# Nanobody mutations against a ubiquitin-like domain

The target is a ubiquitin-like domain-containing protein from Gnathostomata.

Target sequence: MGRTYQVSVIGMQGEKKTIDVANSEEEFNNMTVEKFKKKLAEKLPQEASDLSALRLLYTSKQLNDTDKFSDHGIKDKAIICIIIRLPGGR

Starting nanobody, numbered sequentially along its chain: EVQLQASGGGLVQAGGSLRLSCAASRSLSDIVFAGWYRQAPGKQRELVASIIVDDSTYYPDSVKGRFAISRDNAENTVYLQMNSLKPEDTAVYYCNTQLYSDGDFWGQGTQVTVSS

A model of the two together, with the target as the first chain:
Amino acid sequence: MGRTYQVSVIGMQGEKKTIDVANSEEEFNNMTVEKFKKKLAEKLPQEASDLSALRLLYTSKQLNDTDKFSDHGIKDKAIICIIIRLPGGR
Amino acid sequence: EVQLQASGGGLVQAGGSLRLSCAASRSLSDIVFAGWYRQAPGKQRELVASIIVDDSTYYPDSVKGRFAISRDNAENTVYLQMNSLKPEDTAVYYCNTQLYSDGDFWGQGTQVTVSS
């Protein structure tokens, strides 16, 4: 029986939020960046209202929408940086 | 465990400059986020600069164009260059780092006082 697998996201203002990703290791490893961004839009609607402006970084590499968490070695409780490139985000 | 030492504060006339340093006891290559915060008496602590793992930076409008954050991984140090200082910049300044190892570390404050 699975358990909740989570990651944390941290933005440029230093705020860290924990996001539930999956209830099994298989689902977690196969989580795509695209699906994860949709989960972020549900939890952070003001910051993620434009998914095309949303960029995710793990270990200094930008994640592509079609990548899986396992493609980058992302594990339970990993920390992912989030950048929102809006006109006021200088 | 990471120890952060903030230094470089002091008394400066309005229009002057100061450079704050935040020296870490170990490598900063594992950082997710580094930030400088300030707190004046009776005010809430506020972020004035941050830098993340890809060296992207953030500044609130109150300091944008006057403050610049940077880091030097060879010296394990984060810097805050403060230019065109104003009396309203008077505060205790704190540095913070957050690491991929889920560590959240704060330095002791350094006082910055800007006289008119």
């Amino acid at each position: 029986m699975g358990r909740t697998y989570q990651v944390s996201v941290i933005g440029m203002q230093g705020e860290k939020k924990t996001i539930d990703v999956a209830n099994s290791e298989e689902e977690f490893n196969n989580m795509t960046v695209e699906k994860f961004k949709k989960k972020l839009a549900e939890k952070l609607p003001q910051e993620a209202s434009d998914l095309s402006a949303l960029r995710l970084l793990y270990t200094s590499k930008q994640l592509n929408d079609t990548d899986k968490f396992s493609d980058h070695g992302i594990k339970d409780k990993a920390i992912i940086c989030i950048i929102i490139r809006l006109p006021g985000g200088r | 465990e990471v120890q952060l030492q903030a230094s470089g504060g002091g008394l400066v006339q309005a229009g002057g400059s100061l450079r704050l340093s935040c020296a870490a006891s170990r490598s900063l290559s594992d950082i997710v986020f580094a930030g400088w915060y300030r707190q004046a008496p009776g005010k809430q602590r506020e972020l004035v600069a941050s830098i993340i793992v890809d060296d992207s930076t953030y500044y609130p409008d109150s300091v944008k164009g006057r403050f610049a954050i940077s880091r030097d991984n060879a010296e394990n140090t984060v810097y805050l260059q403060m230019n065109s200082l104003k009396p309203e910049d008077t505060a205790v300044y704190y540095c913070n780092t957050q690491l991929y190892s889920d560590g959240d570390f704060w330095g002791q404050g350094t006082q910055v006082t800007v006289s008119s």

Every structure and binding verdict here comes from computation rather than experiment.

## 1. Candidate p.Ile52Leu + p.Leu99Phe

The binder's Ile52, in CDR2, rests against target Met12 and Ile83, while Leu99 in CDR3 only grazes Ile79. The predicted interaction between the target and this variant suffers, so the starting design remains the parent sequence.

Leu52 adds target Cys81, Phe99 stays peripheral, and binder Ser56 loses its packing against Met12. These small shifts do not clearly explain the decline.

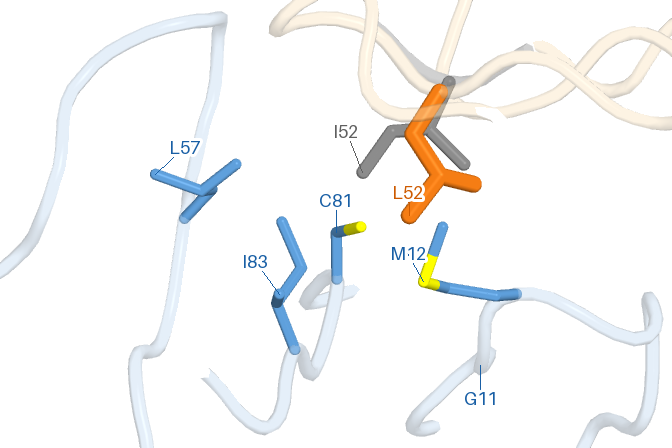
p.Ile52Leu near target Met12, Cys81 and Ile83, with the old side chain gray, the new one orange and target residues blue. Each close-up shows one of several predicted models, with close polar atoms joined by dashes; some don't hold up in repeat predictions, and the text doesn't count them.

## 2. Candidate p.Val32Glu + p.Val53Thr

In CDR1, Val32 sits on target Ile10, Ile79 and Cys81; in CDR2, Val53 touches the target's Ser60 loop. Predicted verdict: a severely impaired binder.

No reliable pose emerges. Burying a carboxylate against nonpolar strand residues is a plausible cause, though the effect of Thr53 cannot be separated.

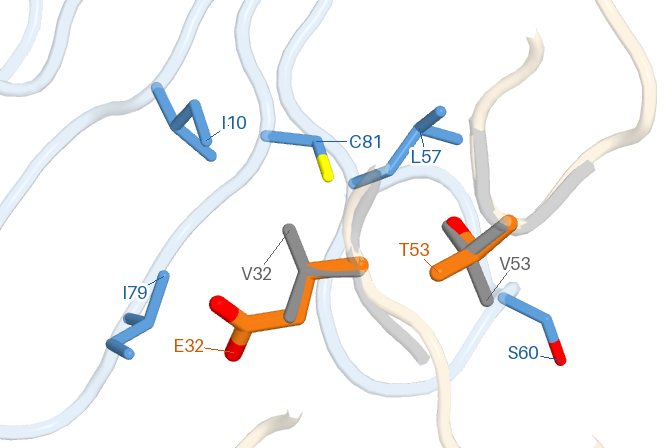
p.Val32Glu + p.Val53Thr laid onto the parent's pose, near target Ile10, Ser60, Ile79 and Cys81.

## 3. Candidate p.Val32Arg + p.Val53Glu + p.Tyr58Phe

The same two valines change, along with CDR2 Tyr58, which lies against target Met12 and Gln13. Carrying these mutations, the modelled complex appears far less stable than with the parent sequence.

The binder again cannot be placed with confidence. Position 32 may tolerate neither charge, although the other mutations could contribute.

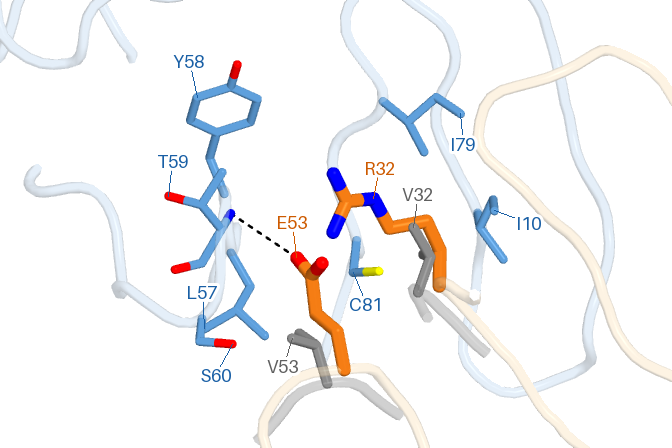
p.Val32Arg and p.Val53Glu near target Ile10, Leu57, Ser60 and Ile79.

## 4. Candidate p.Ile52Val + p.Thr57Asn + p.Tyr58Leu

These CDR2 residues all border target Met12: Ile52 also meets Ile83, Tyr58 also meets Gln13, and Thr57 makes only glancing contact. The combination is likely a wash for predicted binding, and the parent sequence stays.

Val52 keeps its predecessor's partners and, like binder Val53, now reaches Cys81. Asn57 remains marginal. Leu58 lets go of Gln13, but framework Tyr37 hydrogen-bonds to that target residue's backbone, so gains and losses may cancel.

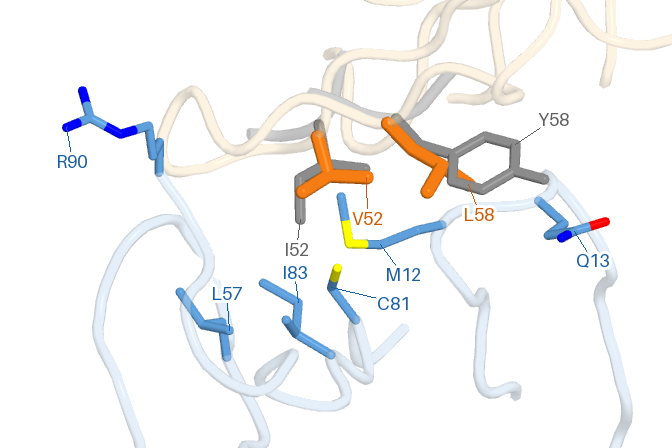
p.Ile52Val and p.Tyr58Leu near target Met12, Gln13, Cys81 and Ile83.

## 5. Candidate p.Ile52His

Only Ile52 changes, at its seat against target Met12 and Ile83. The model says this mutation weakens the interface.

The pose becomes uncertain. A flat, polar imidazole probably suits this greasy surface less well than a branched aliphatic side chain.

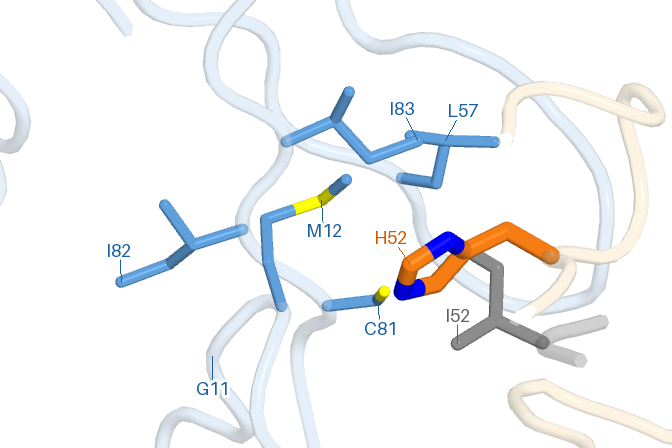
p.Ile52His near target Met12, Leu57, Cys81 and Ile83.

## 6. Candidate p.Val32Ala

Val32, which covers target Ile10, Ile79 and Cys81, is trimmed to a methyl group. The predicted interaction with the target is essentially unaffected, and the mutation is not adopted here.

Ala32 only brushes Ile79 and Cys81, and binder Phe33 loses Gln13. In exchange, binder Gln98 hydrogen-bonds to Lys16, and Tyr100 forms a main-chain hydrogen bond with the backbone of Ile79. The smaller residue may let CDR3 settle closer, offsetting the lost packing.

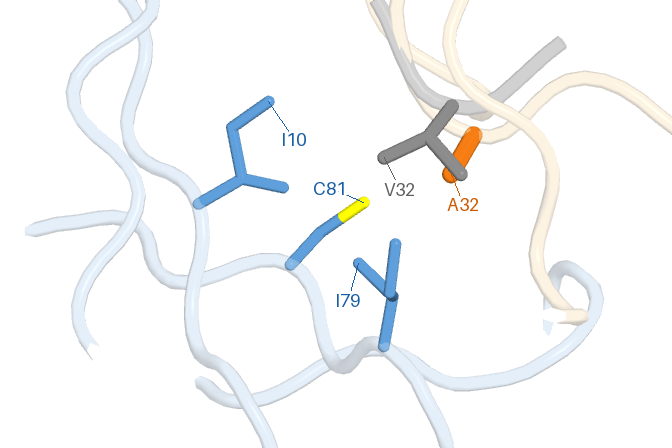
p.Val32Ala near target Ile10, Ile79 and Cys81.

## 7. Candidate p.Val53Leu + p.Tyr58Arg + p.Gln98Lys

Binder Val53 touches target Ser60, Tyr58 touches Met12 and Gln13, and CDR3 Gln98 lies on Ile10. Predicted verdict: an impaired binder.

Leu53 stays on Ser60. Arg58 keeps Met12, trades Gln13 for Leu86 and hydrogen-bonds to the backbone of Ile84. Lys98 retains Ile10 and adds Gly14. The added contacts do not explain the loss, but a positive charge near target Lys16 might.

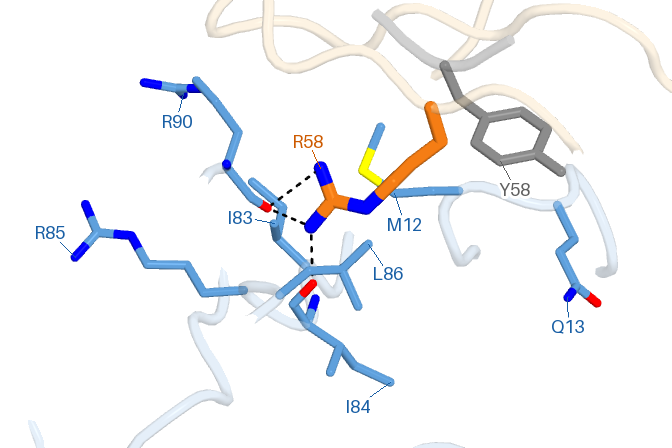
p.Tyr58Arg near target Met12, Gln13, Ile84 and Leu86.

## 8. Candidate p.Phe33Met + p.Val53Ile

CDR1 Phe33 spans target Ile10, Met12, Gln13 and Gly14, and Val53 meets Ser60. Carrying this pair, the modelled complex appears less stable than with the parent sequence.

Met33 misses Gln13, Ile53 remains on Ser60, and binder Ile52 picks up Cys81. A flexible methionine may cover the target's turn less well than a ring, or the extra bulk at 53 may be unwelcome.

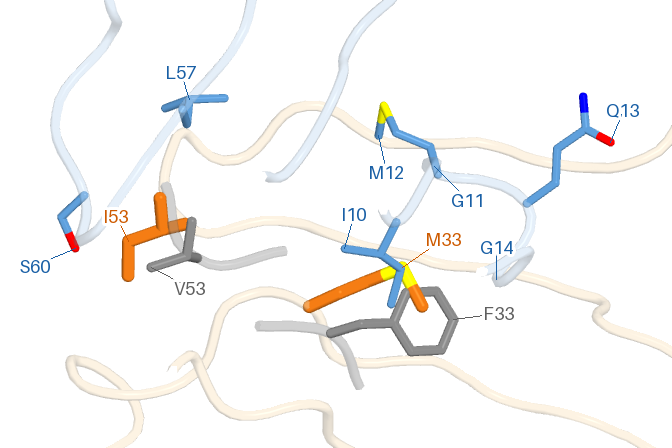
p.Phe33Met + p.Val53Ile near target Ile10, Met12, Gln13, Gly14 and Ser60.

## 9. Candidate p.Val32Ala + p.Ile52Leu + p.Asp102Gly

Val32 contacts target Ile10, Ile79 and Cys81, Ile52 contacts Met12 and Ile83, and CDR3 Asp102 forms a salt bridge with Lys16. The combination is likely an improvement in predicted binding, and it becomes the parent sequence.

Ala32 again makes only light contact, Leu52 swaps Ile83 for Cys81, and Gly102 skims Lys77, Ala78 and Ile79. The salt bridge goes, as does Phe33's contact with Gln13. Binder Gln98 now packs against and hydrogen-bonds to Lys16, and Tyr100 pairs with the Ile79 backbone.

Both hydrogen bonds also appear with Ala32 alone, which is neutral, so the gain presumably needs Leu52, Gly102 or both.

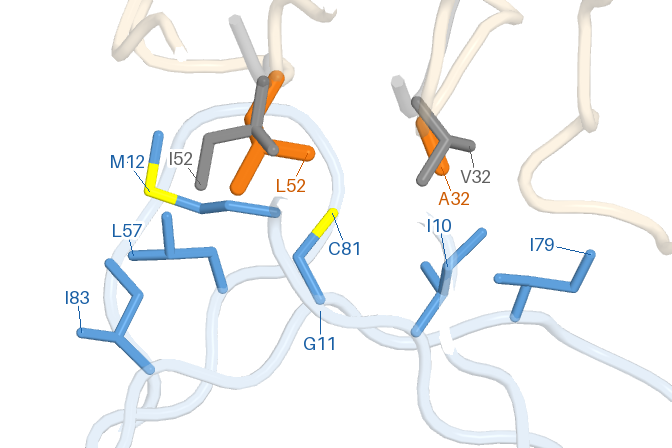
p.Val32Ala and p.Ile52Leu near target Ile10, Met12, Ile79 and Cys81.

## 10. Candidate p.Tyr100Arg

Besides its backbone pairing with target Ile79, CDR3 Tyr100 leans on target Tyr58 and Thr59 and hydrogen-bonds to the main chain of Thr59 and Ser60. The model says arginine here greatly weakens the interface.

No dependable pose remains. Tyrosine's rigid ring and hydroxyl probably anchor CDR3 to this loop in a way that a flexible, charged chain cannot.

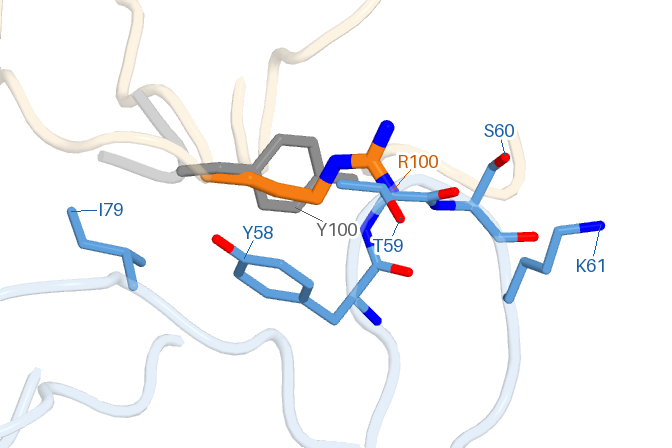
p.Tyr100Arg laid onto the parent's pose, near target Tyr58, Thr59, Ser60 and Ile79.

## 11. Candidate p.Tyr58Asn + p.Gln98Lys + p.Gly102Asn

Binder Tyr58 covers target Met12 and Gln13, Gln98 engages Ile10 and Lys16, and Gly102 passes lightly over Lys77 to Ile79. The predicted interaction with the target suffers badly.

Asn58 keeps only Met12, and Lys98 leaves Lys16 for Gly14 while holding Ile10. Asn102 hydrogen-bonds to Lys16 instead, and binder Phe33 regains Gln13. However, binder Val53 loses Leu57, and Tyr100, though now packed against Ile79, loses both the backbone pairing there and target Tyr58. A displaced CDR3 may account for much of the drop, with no single mutation isolated.

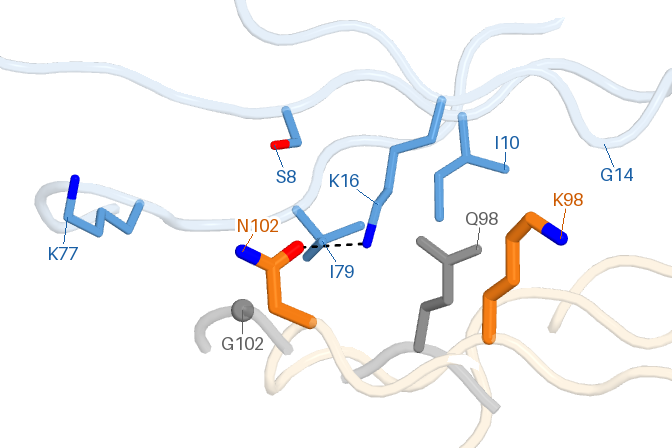
p.Gln98Lys and p.Gly102Asn near target Ile10, Gly14, Lys16 and Ile79.

## 12. Candidate p.Ser56Asp

Ser56, in CDR2, rests against target Met12. Predicted verdict: a severely impaired binder.

The model finds no convincing pose. With Met12 and Ile83 nearby, the carboxylate probably has to shed water without adequate compensation.

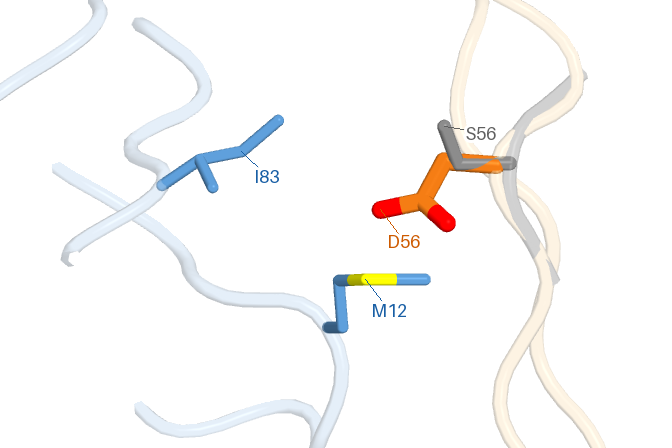
p.Ser56Asp laid onto the parent's pose, near target Met12 and Ile83.

## 13. Candidate p.Gln98Arg + p.Asp104Glu

Gln98 contacts target Ile10 and hydrogen-bonds to Lys16, which CDR3 Asp104 only brushes. Carrying both mutations, the modelled complex appears less stable than with the parent sequence.

Arg98 keeps Ile10 but turns from Lys16 to hydrogen-bond with the Gly14 backbone. Glu104 makes no lasting contact, and binder Val53 loses Leu57. As with lysine at 98, repulsion from Lys16 is plausible, although neither cation is tested alone.

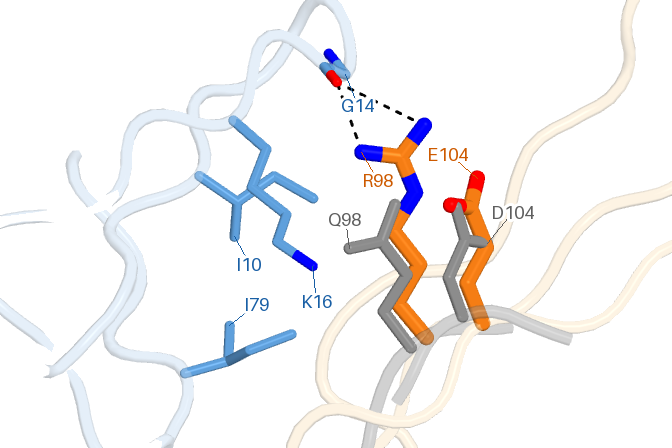
p.Gln98Arg + p.Asp104Glu near target Ile10, Gly14 and Lys16.

## 14. Candidate p.Val53Gly

Val53 now presses against target Leu57, Thr59 and Ser60, and this mutation removes its side chain. It is likely an improvement in predicted binding, and the variant becomes the parent sequence.

Gly53 hydrogen-bonds to Ser60 through its backbone, while binder Tyr100 gives up its bond to the Thr59 main chain. Less bulk and more backbone freedom may let CDR2 fit the target loop better. That agrees with the poorer combinations containing Thr, Glu, Leu or Ile here.

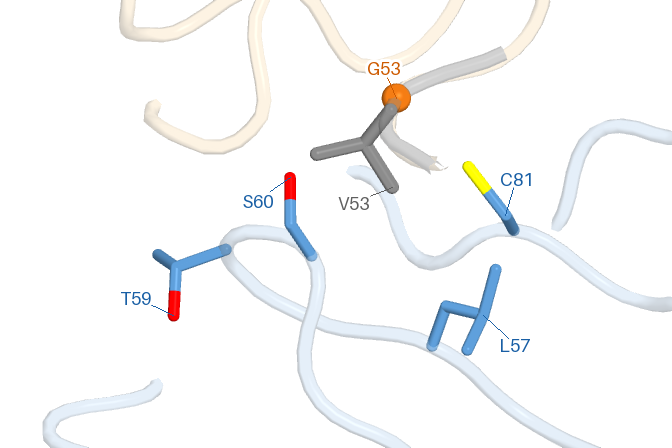
p.Val53Gly near target Leu57, Thr59 and Ser60.

## 15. Candidate p.Ser56Phe + p.Leu99Phe

Both residues are marginal in the parent sequence: Ser56 grazes target Met12, and Leu99 grazes Ile79. The model says this pair strengthens the interface, so both mutations are carried forward.

Phe56 lies against target Leu57 and Ile83, and binder Leu52 extends to Ile10 and Gly11. Binder Asp54 leaves Leu57 and takes over from Gly53 in hydrogen-bonding to Ser60. Phe99 remains at the edge. Covering nonpolar strand surface with Phe56 is a reasonable explanation, consistent with the result for aspartate there, but the mutations are not separated.

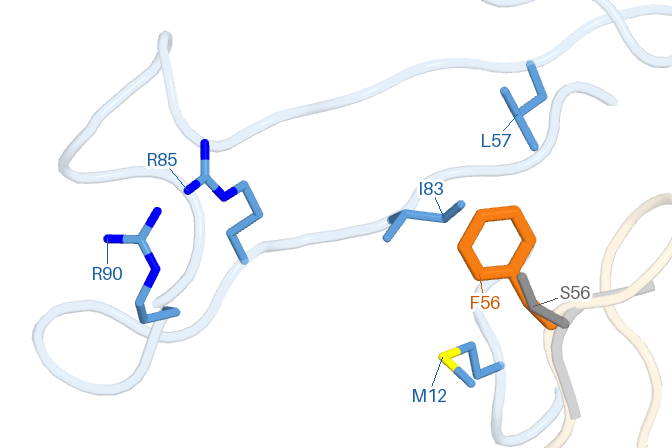
p.Ser56Phe near target Met12, Leu57 and Ile83.

## 16. Candidate p.Phe99Tyr

Phe99, in faint contact with target Ile79, gains a hydroxyl. The predicted interaction with the target is essentially unaffected, and the parent sequence keeps phenylalanine.

Tyr99 is just as peripheral, so its hydroxyl probably has little to engage.

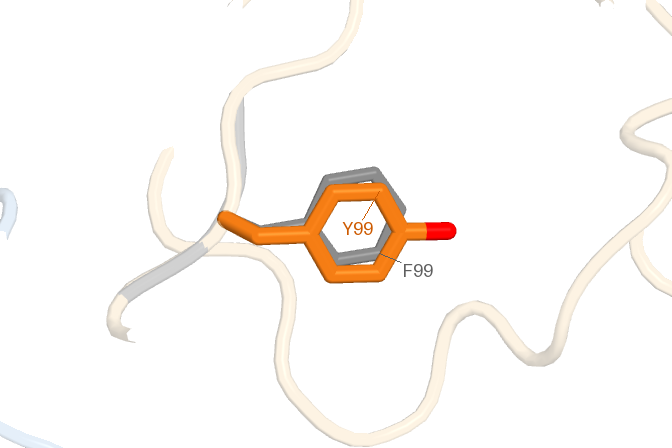
p.Phe99Tyr, with no target residue close enough to be drawn.

## 17. Candidate p.Ala32Leu + p.Ser50Tyr + p.Asp104Ile

Ala32 skims target Ile79 and Cys81, CDR2 Ser50 hydrogen-bonds to the Met12 backbone, and Asp104 now forms a salt bridge with Lys16. Predicted verdict: a severely impaired binder.

The complex has no trustworthy pose. Crowding at 32 or 50, or the loss of a polar anchor at 50 or 104, could each be responsible.

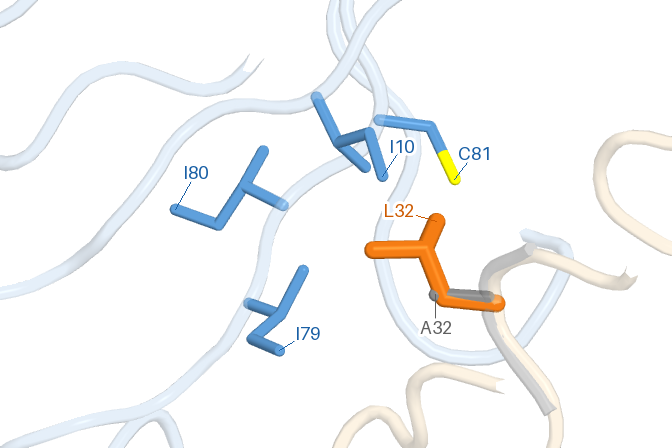
p.Ala32Leu laid onto the parent's pose, near target Ile10, Ile79 and Cys81.

## 18. Candidate p.Leu28Ile + p.Ala32Ile

Both sites are in CDR1: Leu28 has no persistent target contact, and Ala32 lightly touches Ile79 and Cys81. Carrying these mutations, the modelled complex appears far less stable than with the parent sequence.

Ile28 stays off the target, while Ile32 packs against Ile10, Ile79 and Cys81 much as valine does. Yet binder Tyr100 loses its backbone pairing with Ile79, along with its packing and hydrogen bond to target Tyr58. Bulk at 32 may prop CDR3 away from the target, though an indirect effect of Ile28 remains possible.

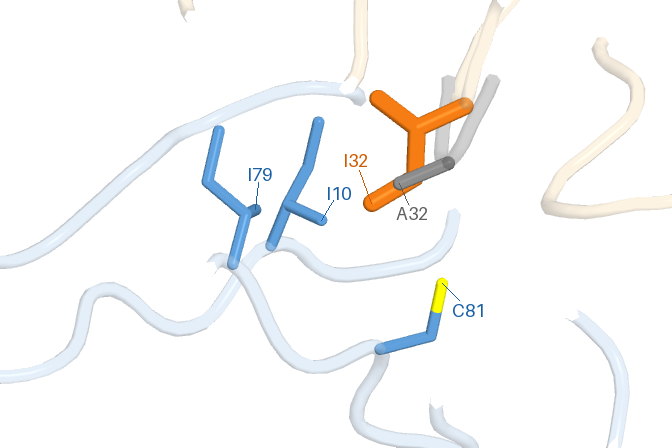
p.Ala32Ile near target Ile10, Ile79 and Cys81.

## 19. Candidate p.Tyr58Glu

Binder Tyr58 still lies across target Met12 and Gln13. Glutamate here is likely a setback for predicted binding, and the parent sequence stands.

Glu58 keeps Met12 and hydrogen-bonds to Gln13. That bond apparently does not repay the loss of nonpolar surface and the cost of placing a charge beside methionine.

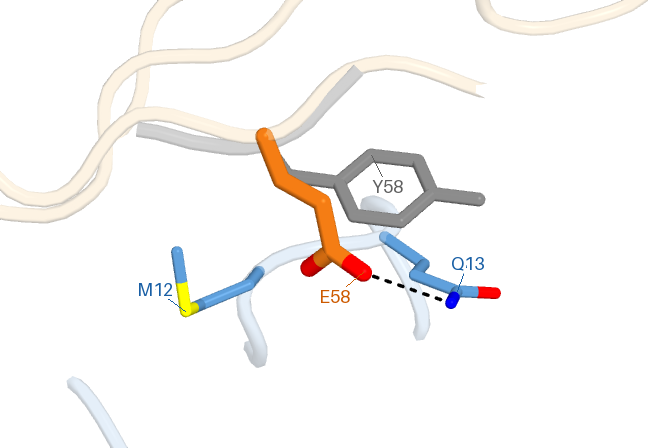
p.Tyr58Glu near target Met12 and Gln13.

## The resulting design

The best design is candidate 15, carrying p.Val32Ala + p.Ile52Leu + p.Val53Gly + p.Ser56Phe + p.Leu99Phe + p.Asp102Gly. It is predicted to bind far better than the starting nanobody, with a confidently modelled interface.

Final sequence: EVQLQASGGGLVQAGGSLRLSCAASRSLSDIAFAGWYRQAPGKQRELVASILGDDFTYYPDSVKGRFAISRDNAENTVYLQMNSLKPEDTAVYYCNTQFYSGGDFWGQGTQVTVSS

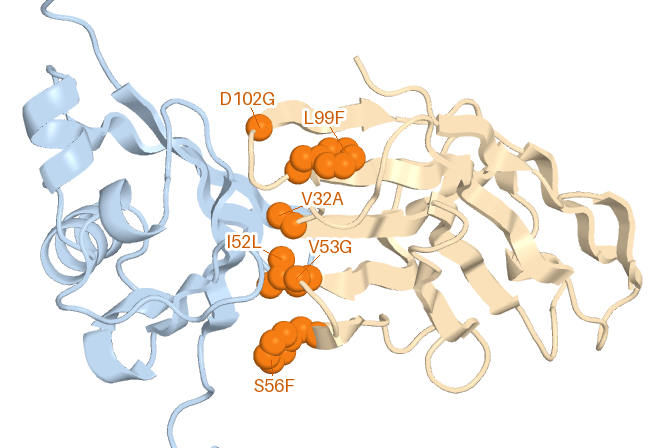
The final complex, with the target pale blue, the binder pale orange and side chains that differ from the start as orange spheres.

## What this target wants

The predictions favor nonpolar cover over the target's strands and its Met12 turn. Binder Phe33 lies on Ile10 and Gly14, aliphatic Leu52 on Ile10, Gly11, Met12 and Cys81, and Phe56 on Leu57 and Ile83. Binder Tyr58 covers Met12 and Gln13, where leucine is tolerated in one combination, and framework Leu47 also meets Gln13.

They also favor keeping Tyr100, which grips the loop from target Tyr58 to Ser60 and pairs with the Ile79 backbone. Small residues appear to help the binder's loops settle: glycine at 53 and, in combination, alanine at 32 and glycine at 102. Polar anchors complete the modelled interface, with Ser50 on the Met12 backbone, Asp54 on Ser60, and neutral Gln98 and acidic Asp104 on Lys16. Position 99 accepts either phenylalanine or tyrosine.

The predictions argue against histidine at 52, acids at 56 or 58, and arginine at 100. On evidence from combined mutations only, they also discourage charge or bulk at 32, larger side chains at 53, and a positive charge at 98.